Researcher: A tryptophan, the only one in its chain, sits on a helix in the site we want to bind. The target is lipoprotein NlpI from Marine Group I, possibly just one domain of it: MSIDKGKSEGGEHDYSNDDELWALVDGFDDLPEDTSFEMAINYYDNALKIKPDHPVLLYRKGGFLCDADNYEEAIKIMDKILEIDSRYVDALFLKSKILSVIGKTEESKECKDRAEKMKEVLFCNQ

The starting binder is a nanobody, numbered sequentially rather than by an antibody scheme: QVQLQESGGGLVQAGGSLRLSCAASGRTLFINAMGWFRQAPGKEREFVAAINWSGDDTKYVDSVKGRFTISRDNSKNTVYLEMNSLKPEDTAVYYCGARWNEFLENYGPRFYDYWGQGTQVTVSS

The predicted pose of the binder on its target:
């Protein structure tokens, strides 16, 4: 049933009709239960060879980089996502959390404020 | 390195109640929201309820509003789903999901980054 549920990925692009993307994302679930963060990152690096610079795949890689305590690279990835799709709300919220974890409180607040504003723009039906 | 374990499923008569639990273990620093989804045979996994880590935001699908309550106990890294007034159409495998960021307005299962293995809930008429 409905792929349309992916329409609320955040950002200004509608990715719900990209069957190849979602096959790659869903294929992650075929990995063993004991998959390490490094193996998860490698999976998404390989997926990015198929769909270069795709914001969804970059986001997944960035999240696993956070789990692996690789915050500098995770921030670089969030910034790359936002260059491609400036309305990618999930990347803004995750970047805000990363900044808070590494003690950059003012930058974290600015990033969260951007995320909240973008949420209002995307989810306000006026 | 993040594991989600559901429990509390079972067989119950219509009108009955169940309480589901989902315990998160491993690296939980970036679990900023958790939710419940359900999947009936031949259907897509559908959103049921979600809660952010601070507990100040919750979402429910309309069909369960007033009957189901999501809550959390951060000291146990556990989220709960209290299901009351159960109906046969609530029969499904219930999955716990967790996500890196706290944004609940994206309901789709593809916004969730970790999944449990599921627990069966069966409501007989």
């Amino acid at each position: 049933m409905s792929i349309d549920k992916g329409k609320s990925e955040g950002g200004e692009h509608d990715y719900s009709n990209d069957d190849e993307l979602w096959a790659l994302v869903d294929g992650f679930d075929d990995l063993p239960e004991d998959t390490s963060f490094e193996m998860a990152i490698n999976y998404y690096d390989n997926a990015l060879k198929i769909k270069p610079d795709h914001p969804v795949l970059l986001y997944r890689k960035g999240g696993f980089l956070c789990d692996a305590d690789n915050y500098e690279e995770a921030i670089k990835i969030m910034d790359k996502i936002l260059e491609i799709d400036s309305r990618y709300v999930d990347a803004l919220f995750l970047k805000s959390k990363i900044l808070s974890v590494i003690g950059k409180t003012e930058e974290s607040k600015e990033c969260k404020d951007r995320a909240e504003k973008m949420k209002e723009v995307l989810f306000c039906n006026q | 390195q993040v594991q989600l374990q559901e429990s509390g499923g079972g067989l119950v008569q219509a009108g009955g109640s169940l309480r589901l639990s989902c315990a998160a273990s491993g690296r939980t620093l970036f679990i900023n929201a958790m939710g419940w989804f359900r999947q009936a045979p031949g259907k897509e996994r559908e959103f049921v309820a979600a809660i952010n880590w601070s507990g100040d935001d919750t979402k429910y699908v309309d069909s369960v509003k007033g009957r189901f309550t999501i809550s959390r106990d951060n000291s146990k890294n556990t989220v709960y789903l209290e299901m009351n007034s159960l109906k046969p159409e609530d029969t499904a495998v219930y999955y716990c999901g967790a996500r890196w960021n706290e944004f609940l307005e994206n309901y789709g299962p593809r916004f969730y980054d970790y999944w449990g293995q599921g627990t069966q809930v069966t409501v007989s008429s």

Modeller: The structures and every effect on binding are computed, not measured. Each mutant changes the nanobody and is compared with the reference, the best design so far.

Researcher: What does p.Glu102Asp do? In CDR3, Glu102 lies against target Phe93 and forms a salt bridge with Lys112.

Modeller: It is predicted to be beneficial and becomes the reference. The shorter Asp102 loses the salt bridge and only grazes Phe93, while binder Leu29 gains a backbone hydrogen bond to target Lys97 and binder Asn32 loses its bond there. The bridge seems dispensable, though these contacts don't clearly explain the gain.

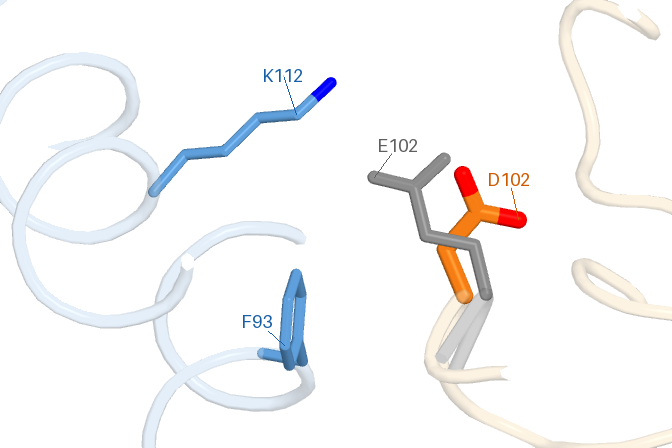
Position 102 with p.Glu102Asp beside target Phe93 and Lys112, with the old side chain gray, the new one orange and target residues blue. In every panel, a dashed line is a polar contact in that particular model; the discussion ignores those that don't recur across predictions.

Researcher: And p.Asp57Val, in CDR2? Asp57 just brushes target Lys119.

Modeller: Predicted affinity falls sharply, and the mutant has no reliable docked position. So light a contact doesn't explain that. Perhaps the aspartate supports the loop's shape or offers useful charge near the lysine.

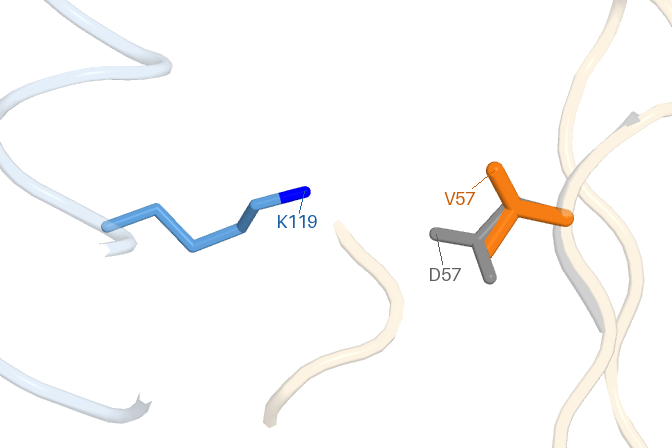
The p.Asp57Val mutant overlaid on the reference pose, near target Lys119.

Researcher: Take p.Phe30Val with p.Glu105Trp. Phe30 in CDR1 nestles among target Cys66, Tyr71, Leu94, Lys97, Ile98 and Val101, and Glu105 in CDR3 rests on Lys119 and Phe123.

Modeller: The pair is predicted to be strongly deleterious, with no trustworthy binding arrangement. Valine may underfill a largely hydrophobic pocket, or tryptophan may be too bulky. This mutant cannot separate the two.

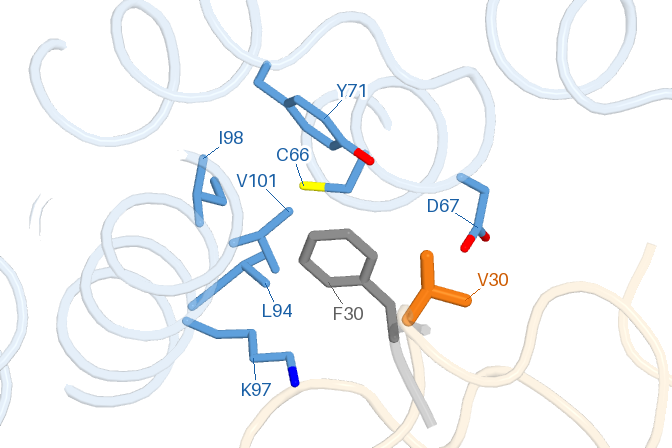
The p.Phe30Val mutation overlaid on the reference pose, among target Cys66, Tyr71, Leu94, Lys97, Ile98 and Val101.

Researcher: What about p.Arg110Leu? This CDR3 arginine lies on that target tryptophan, Trp22, pairs with Asp26 and hydrogen-bonds through its backbone to Arg60.

Modeller: Predicted affinity falls a long way, and no convincing complex emerges. Arginine can lie along an aromatic ring while its charged tip reaches a carboxylate. Leucine offers only hydrophobic contact, which probably isn't enough.

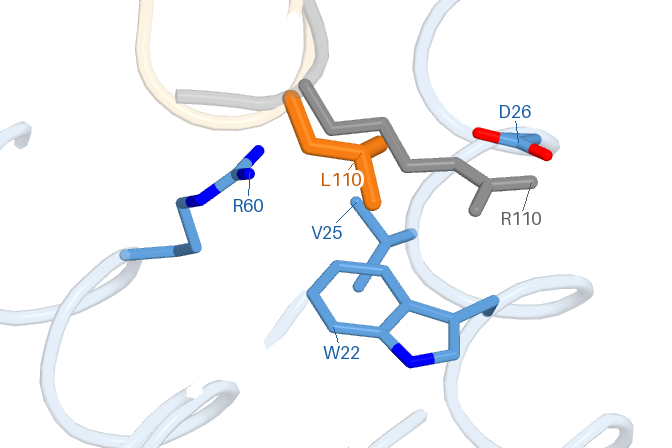
The p.Arg110Leu mutant overlaid on the reference pose, with target Trp22, Val25, Asp26 and Arg60.

Researcher: Suppose the ring between target Cys66, Tyr71 and Leu94 gains a hydroxyl, through p.Phe30Tyr.

Modeller: That alone is predicted to be highly deleterious, leaving the binder's placement uncertain. The pocket may lack room for the hydroxyl, or a partner to compensate for burying it.

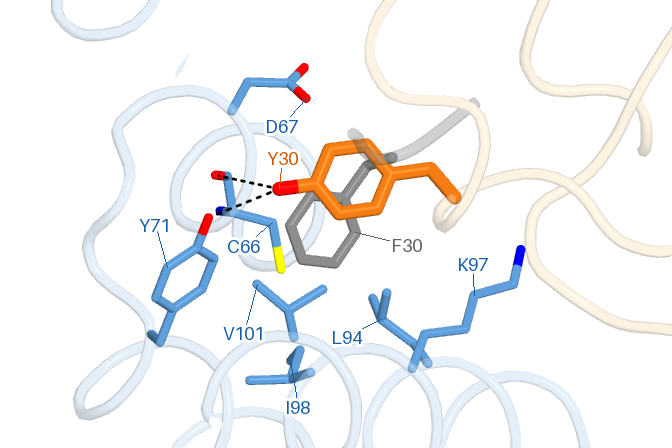
Position 30 with p.Phe30Tyr, surrounded by target Cys66, Tyr71, Leu94, Lys97, Ile98 and Val101.

Researcher: How about p.Glu105Asp plus p.Phe111Tyr, both in CDR3? Glu105 contacts target Lys119 and Phe123, and in the reference Phe111 leans on Glu12.

Modeller: Conservative as they look, predicted affinity falls steeply, without a dependable pose. Aspartate has less reach and tyrosine adds polarity, but neither can be singled out.

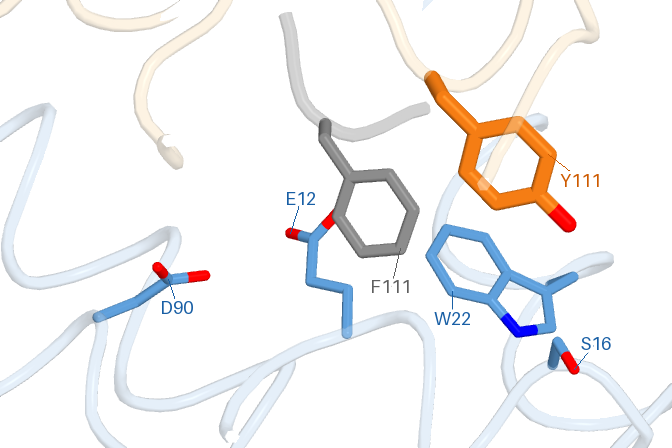
The p.Phe111Tyr mutation with target Glu12, Ser16, Trp22 and Asp90.

Researcher: Consider p.Arg27Asn with p.Tyr114Val. Arg27 in CDR1 touches target Phe37 and pairs with Asp69, while Tyr114 in CDR3 hydrogen-bonds to Asp67.

Modeller: Together they are predicted to be severely deleterious. Asn27 hydrogen-bonds to Asp69, Val114 finds no lasting contact, and the binder shifts, breaking the bond from its Trp100 to target Asp67. This acidic patch probably prefers positive charge and long hydrogen-bond donors, although each mutation's share is unknown.

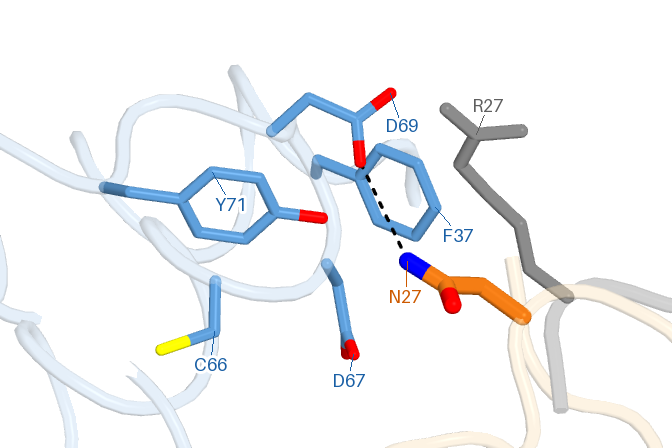
The p.Arg27Asn mutation near target Phe37, Cys66, Asp67, Asp69 and Tyr71.

Researcher: What happens with p.Asp57Gly and p.Asn106Asp? Asp57 skims target Lys119, and Asn106 in CDR3 lightly touches Asp90 and Phe123.

Modeller: Predicted affinity falls heavily. Gly57 makes no stable contact, Asp106 puts a negative charge beside target Asp90, and binder Trp100 loses its hold on Asp67 and Leu94. Repulsion is plausible, but so is a cost from removing Asp57, given its valine mutant.

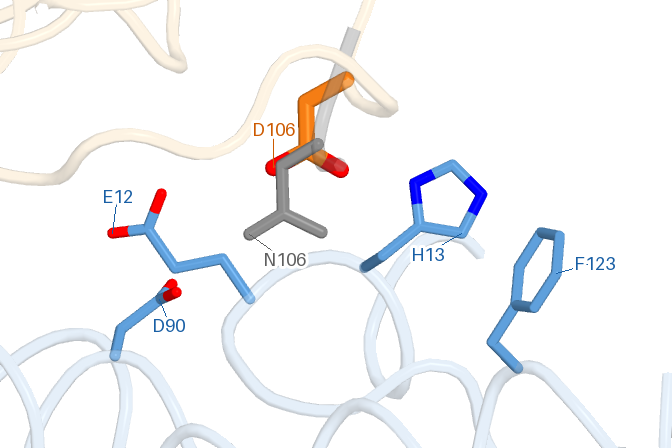
The p.Asn106Asp mutation with target Glu12, His13, Asp90 and Phe123.

Researcher: And p.Phe30Tyr combined with p.Phe103Tyr? Phe30 occupies the pocket by target Leu94, and Phe103 in CDR3 covers Val89, Phe93, Lys119 and Phe123.

Modeller: This is predicted to be strongly deleterious, with no credible docking. Tyr30 behaves that way by itself, so we learn little about Tyr103.

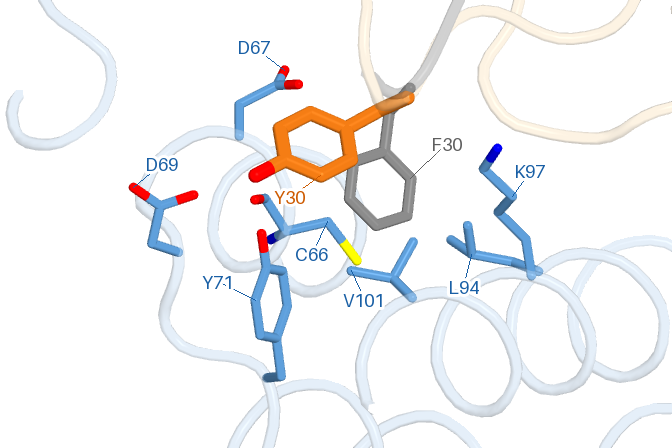
The p.Phe30Tyr mutation overlaid on the reference pose, near target Cys66, Tyr71, Leu94, Lys97 and Val101.

Researcher: Then p.Phe103Gly, which takes that whole ring away from target Val89, Phe93, Lys119 and Phe123?

Modeller: Predicted affinity rises, and this mutant is the new reference. Gly103 hardly meets Phe93, but binder Asp57 now forms a salt bridge with target Lys119, and binder Asn101 settles against Asp90. Removing the ring may give its neighbours room or let the loop bend more comfortably.

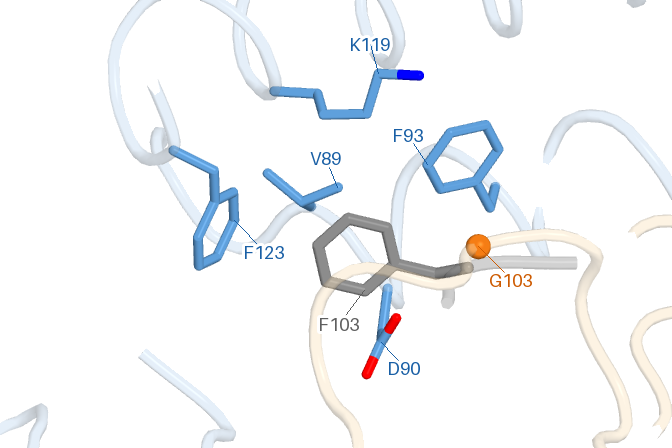
Position 103 with p.Phe103Gly, facing target Val89, Asp90, Phe93, Lys119 and Phe123.

Researcher: What of p.Trp100Thr? This CDR3 tryptophan sits against target Tyr59, Arg60, Gly63 and Phe64, and hydrogen-bonds to Asp67.

Modeller: It is predicted to be very deleterious, and the complex cannot be placed with confidence. Target Gly63 has no side chain, which likely leaves a hollow for the broad indole as its NH reaches Asp67. Threonine is probably too small for either job.

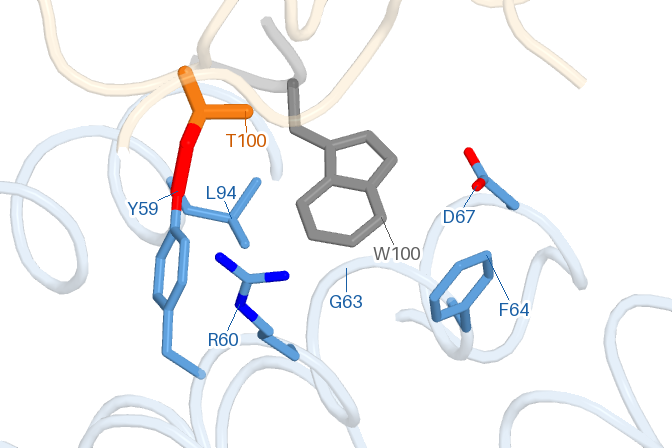
The p.Trp100Thr mutation with target Tyr59, Arg60, Gly63, Phe64, Asp67 and Leu94.

Researcher: How does p.Asn101Ser fare with p.Glu105Tyr? In CDR3, Asn101 hydrogen-bonds to target Tyr59 and contacts Asp90, Phe93 and Leu94. Glu105 lies on Phe123 and Lys119, now pairing with that lysine.

Modeller: The combination is predicted to be beneficial, and both mutations join the reference. Ser101 hydrogen-bonds to target Asp90. Tyr105 spreads across Val89, Phe93, Lys119 and Phe123, and bonds to Asp90 at both side chain and backbone. It plausibly refills the surface Phe103 vacated while adding a donor, but the credit belongs to the pair.

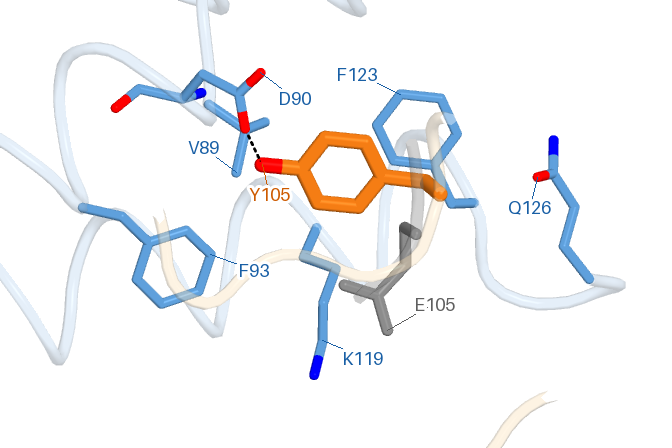
The p.Glu105Tyr mutation among target Val89, Asp90, Phe93, Lys119, Phe123 and Gln126.

Researcher: Take p.Phe30Val with p.Asn32Leu, both in CDR1. Phe30 still sits among target Cys66, Tyr71, Leu94, Lys97 and Ile98, while Asn32 has only a glancing contact with Lys97.

Modeller: There is a large fall in predicted affinity. Leu32 rests on Lys97, but Val30 scarcely reaches the pocket, the binder moves, and its Trp100 lets go of target Asp67. An underfilled pocket would fit both Val30 mutants, though neither isolates that mutation.

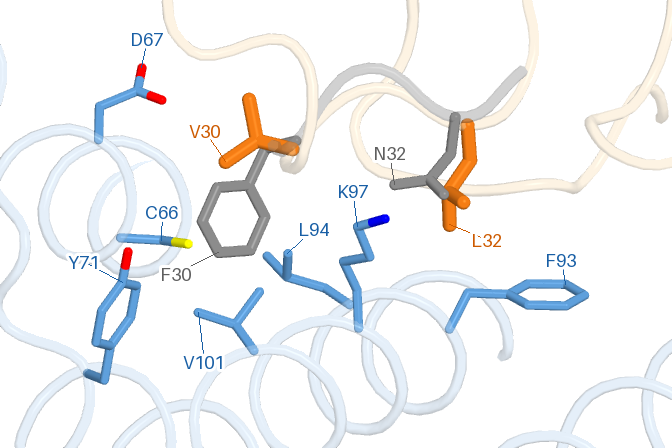
The p.Phe30Val and p.Asn32Leu mutations near target Cys66, Asp67, Tyr71, Phe93, Leu94 and Lys97.

Researcher: What about p.Ser101Gly, removing the hydroxyl that bonds to target Asp90?

Modeller: Predicted affinity falls markedly. Gly101 makes a backbone bond to target Tyr59, and the backbone of binder residues 102 and 103 bonds to Asp90. However, binder Leu29, Asp57 and Trp100 lose their bonds to Lys97, Lys119 and Asp67, respectively. A small polar side chain here may hold the loop in register.

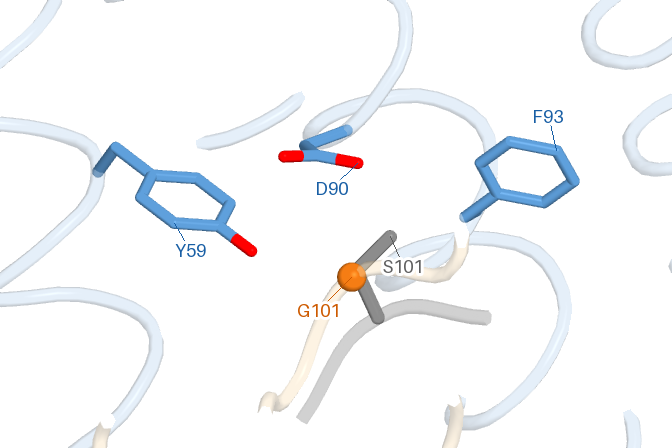
Position 101 with p.Ser101Gly, beside target Tyr59, Asp90 and Phe93.

Researcher: And p.Arg110Phe, replacing the arginine that lies on target Trp22 and pairs with Asp26?

Modeller: It is predicted to be strongly deleterious. Phe110 contacts Trp22, Val25 and Val56, and binder Asp113 gains a salt bridge to target Arg60, but position 110 loses its links to Asp26 and Arg60. As with leucine, hydrophobic packing apparently cannot replace arginine's polar contacts.

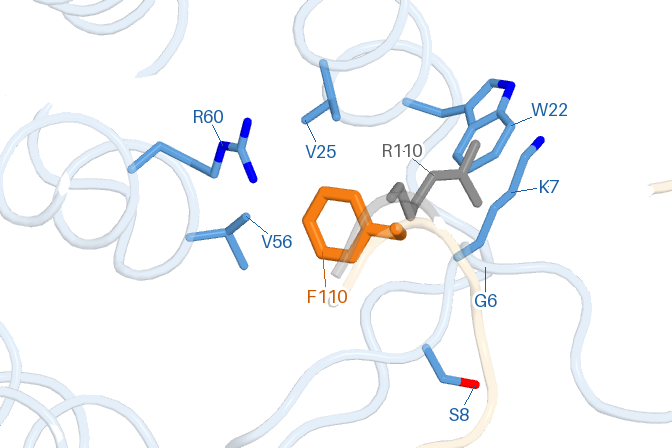
The p.Arg110Phe mutation with target Trp22, Val25, Val56 and Arg60.

Researcher: What does p.Arg27Phe do? In this reference, Arg27 pairs with target Asp69 and hydrogen-bonds to Tyr71.

Modeller: Predicted affinity falls substantially. Phe27 makes only faint contact with Cys66, Asp67, Asp69 and Tyr71. Together with the asparagine mutant, this suggests that the acidic edge needs a long, positively charged side chain.

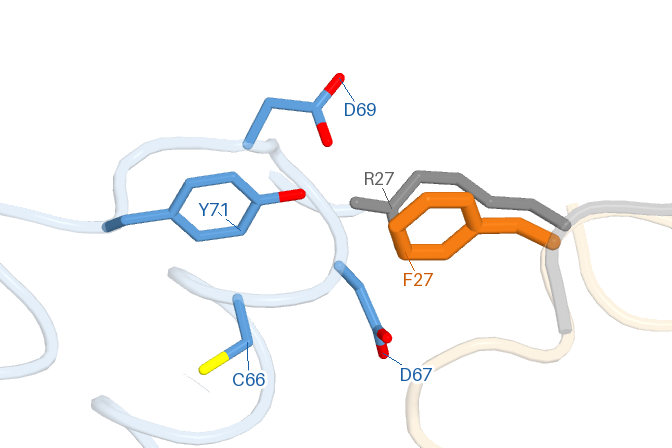
The p.Arg27Phe mutation beside target Cys66, Asp67, Asp69 and Tyr71.

Researcher: And p.Asn32Ser, where the asparagine just grazes target Lys97?

Modeller: That is predicted to be neutral, so the reference stands. Ser32 has no persistent target contact, and there was probably little to lose.

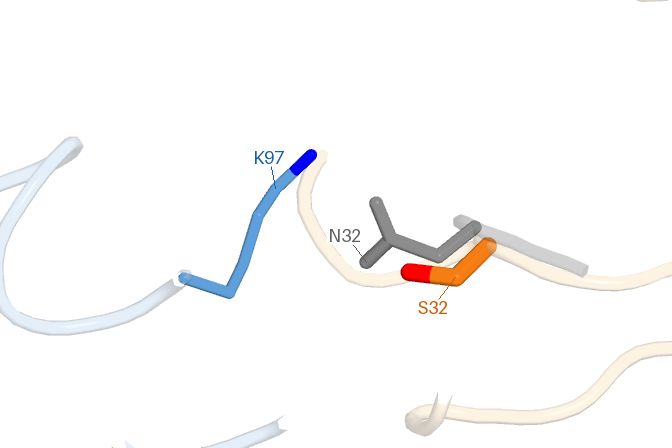
Position 32 with p.Asn32Ser, near target Lys97.

Researcher: Which design comes out best overall?

Modeller: The one carrying p.Asn101Ser, p.Glu102Asp, p.Phe103Gly and p.Glu105Tyr, all in CDR3. Its predicted affinity is far above the starting design's, and its interface is modelled confidently. Its sequence is: QVQLQESGGGLVQAGGSLRLSCAASGRTLFINAMGWFRQAPGKEREFVAAINWSGDDTKYVDSVKGRFTISRDNSKNTVYLEMNSLKPEDTAVYYCGARWSDGLYNYGPRFYDYWGQGTQVTVSS

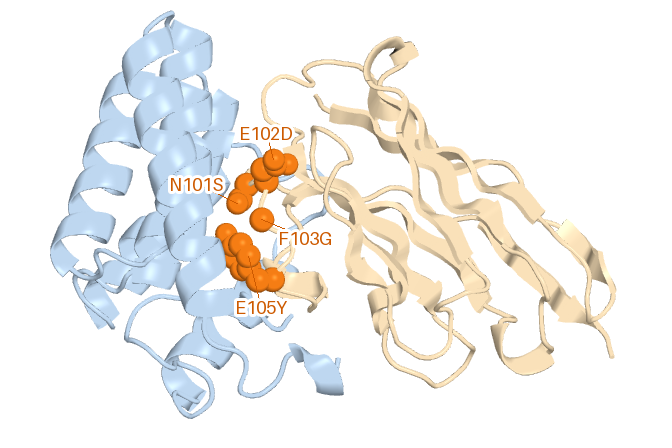
The whole final complex, with the target pale blue, the binder pale orange and side chains that differ from the start as orange spheres.

Researcher: So what does this target want from a binder?

Modeller: The predictions favor two aromatic anchors on the binder: Phe30 in the pocket around target Cys66, Tyr71 and Leu94, and Trp100 over target Gly63, bonding to Asp67. They also favor Arg27 facing target Asp69 and Arg110 spanning target Trp22 and Asp26.

Around target Asp90, they favor hydrogen-bond donors, with binder Ser101, Tyr105 and Asn106 joining the salt bridge from Arg99. Tyr105 also covers target Phe93 and Phe123. Glycine suits binder position 103, and aspartate suits both 102, despite its closeness to target Glu116, and 57, opposite target Lys119. Binder position 32 accepts asparagine or serine.

The predictions argue against shrinking either aromatic anchor, adding a hydroxyl at position 30, making Arg27, Arg110 or Asp57 hydrophobic, or removing the side chain at 101. Less certainly, they also disfavor an acidic residue at position 106, beside target Asp90.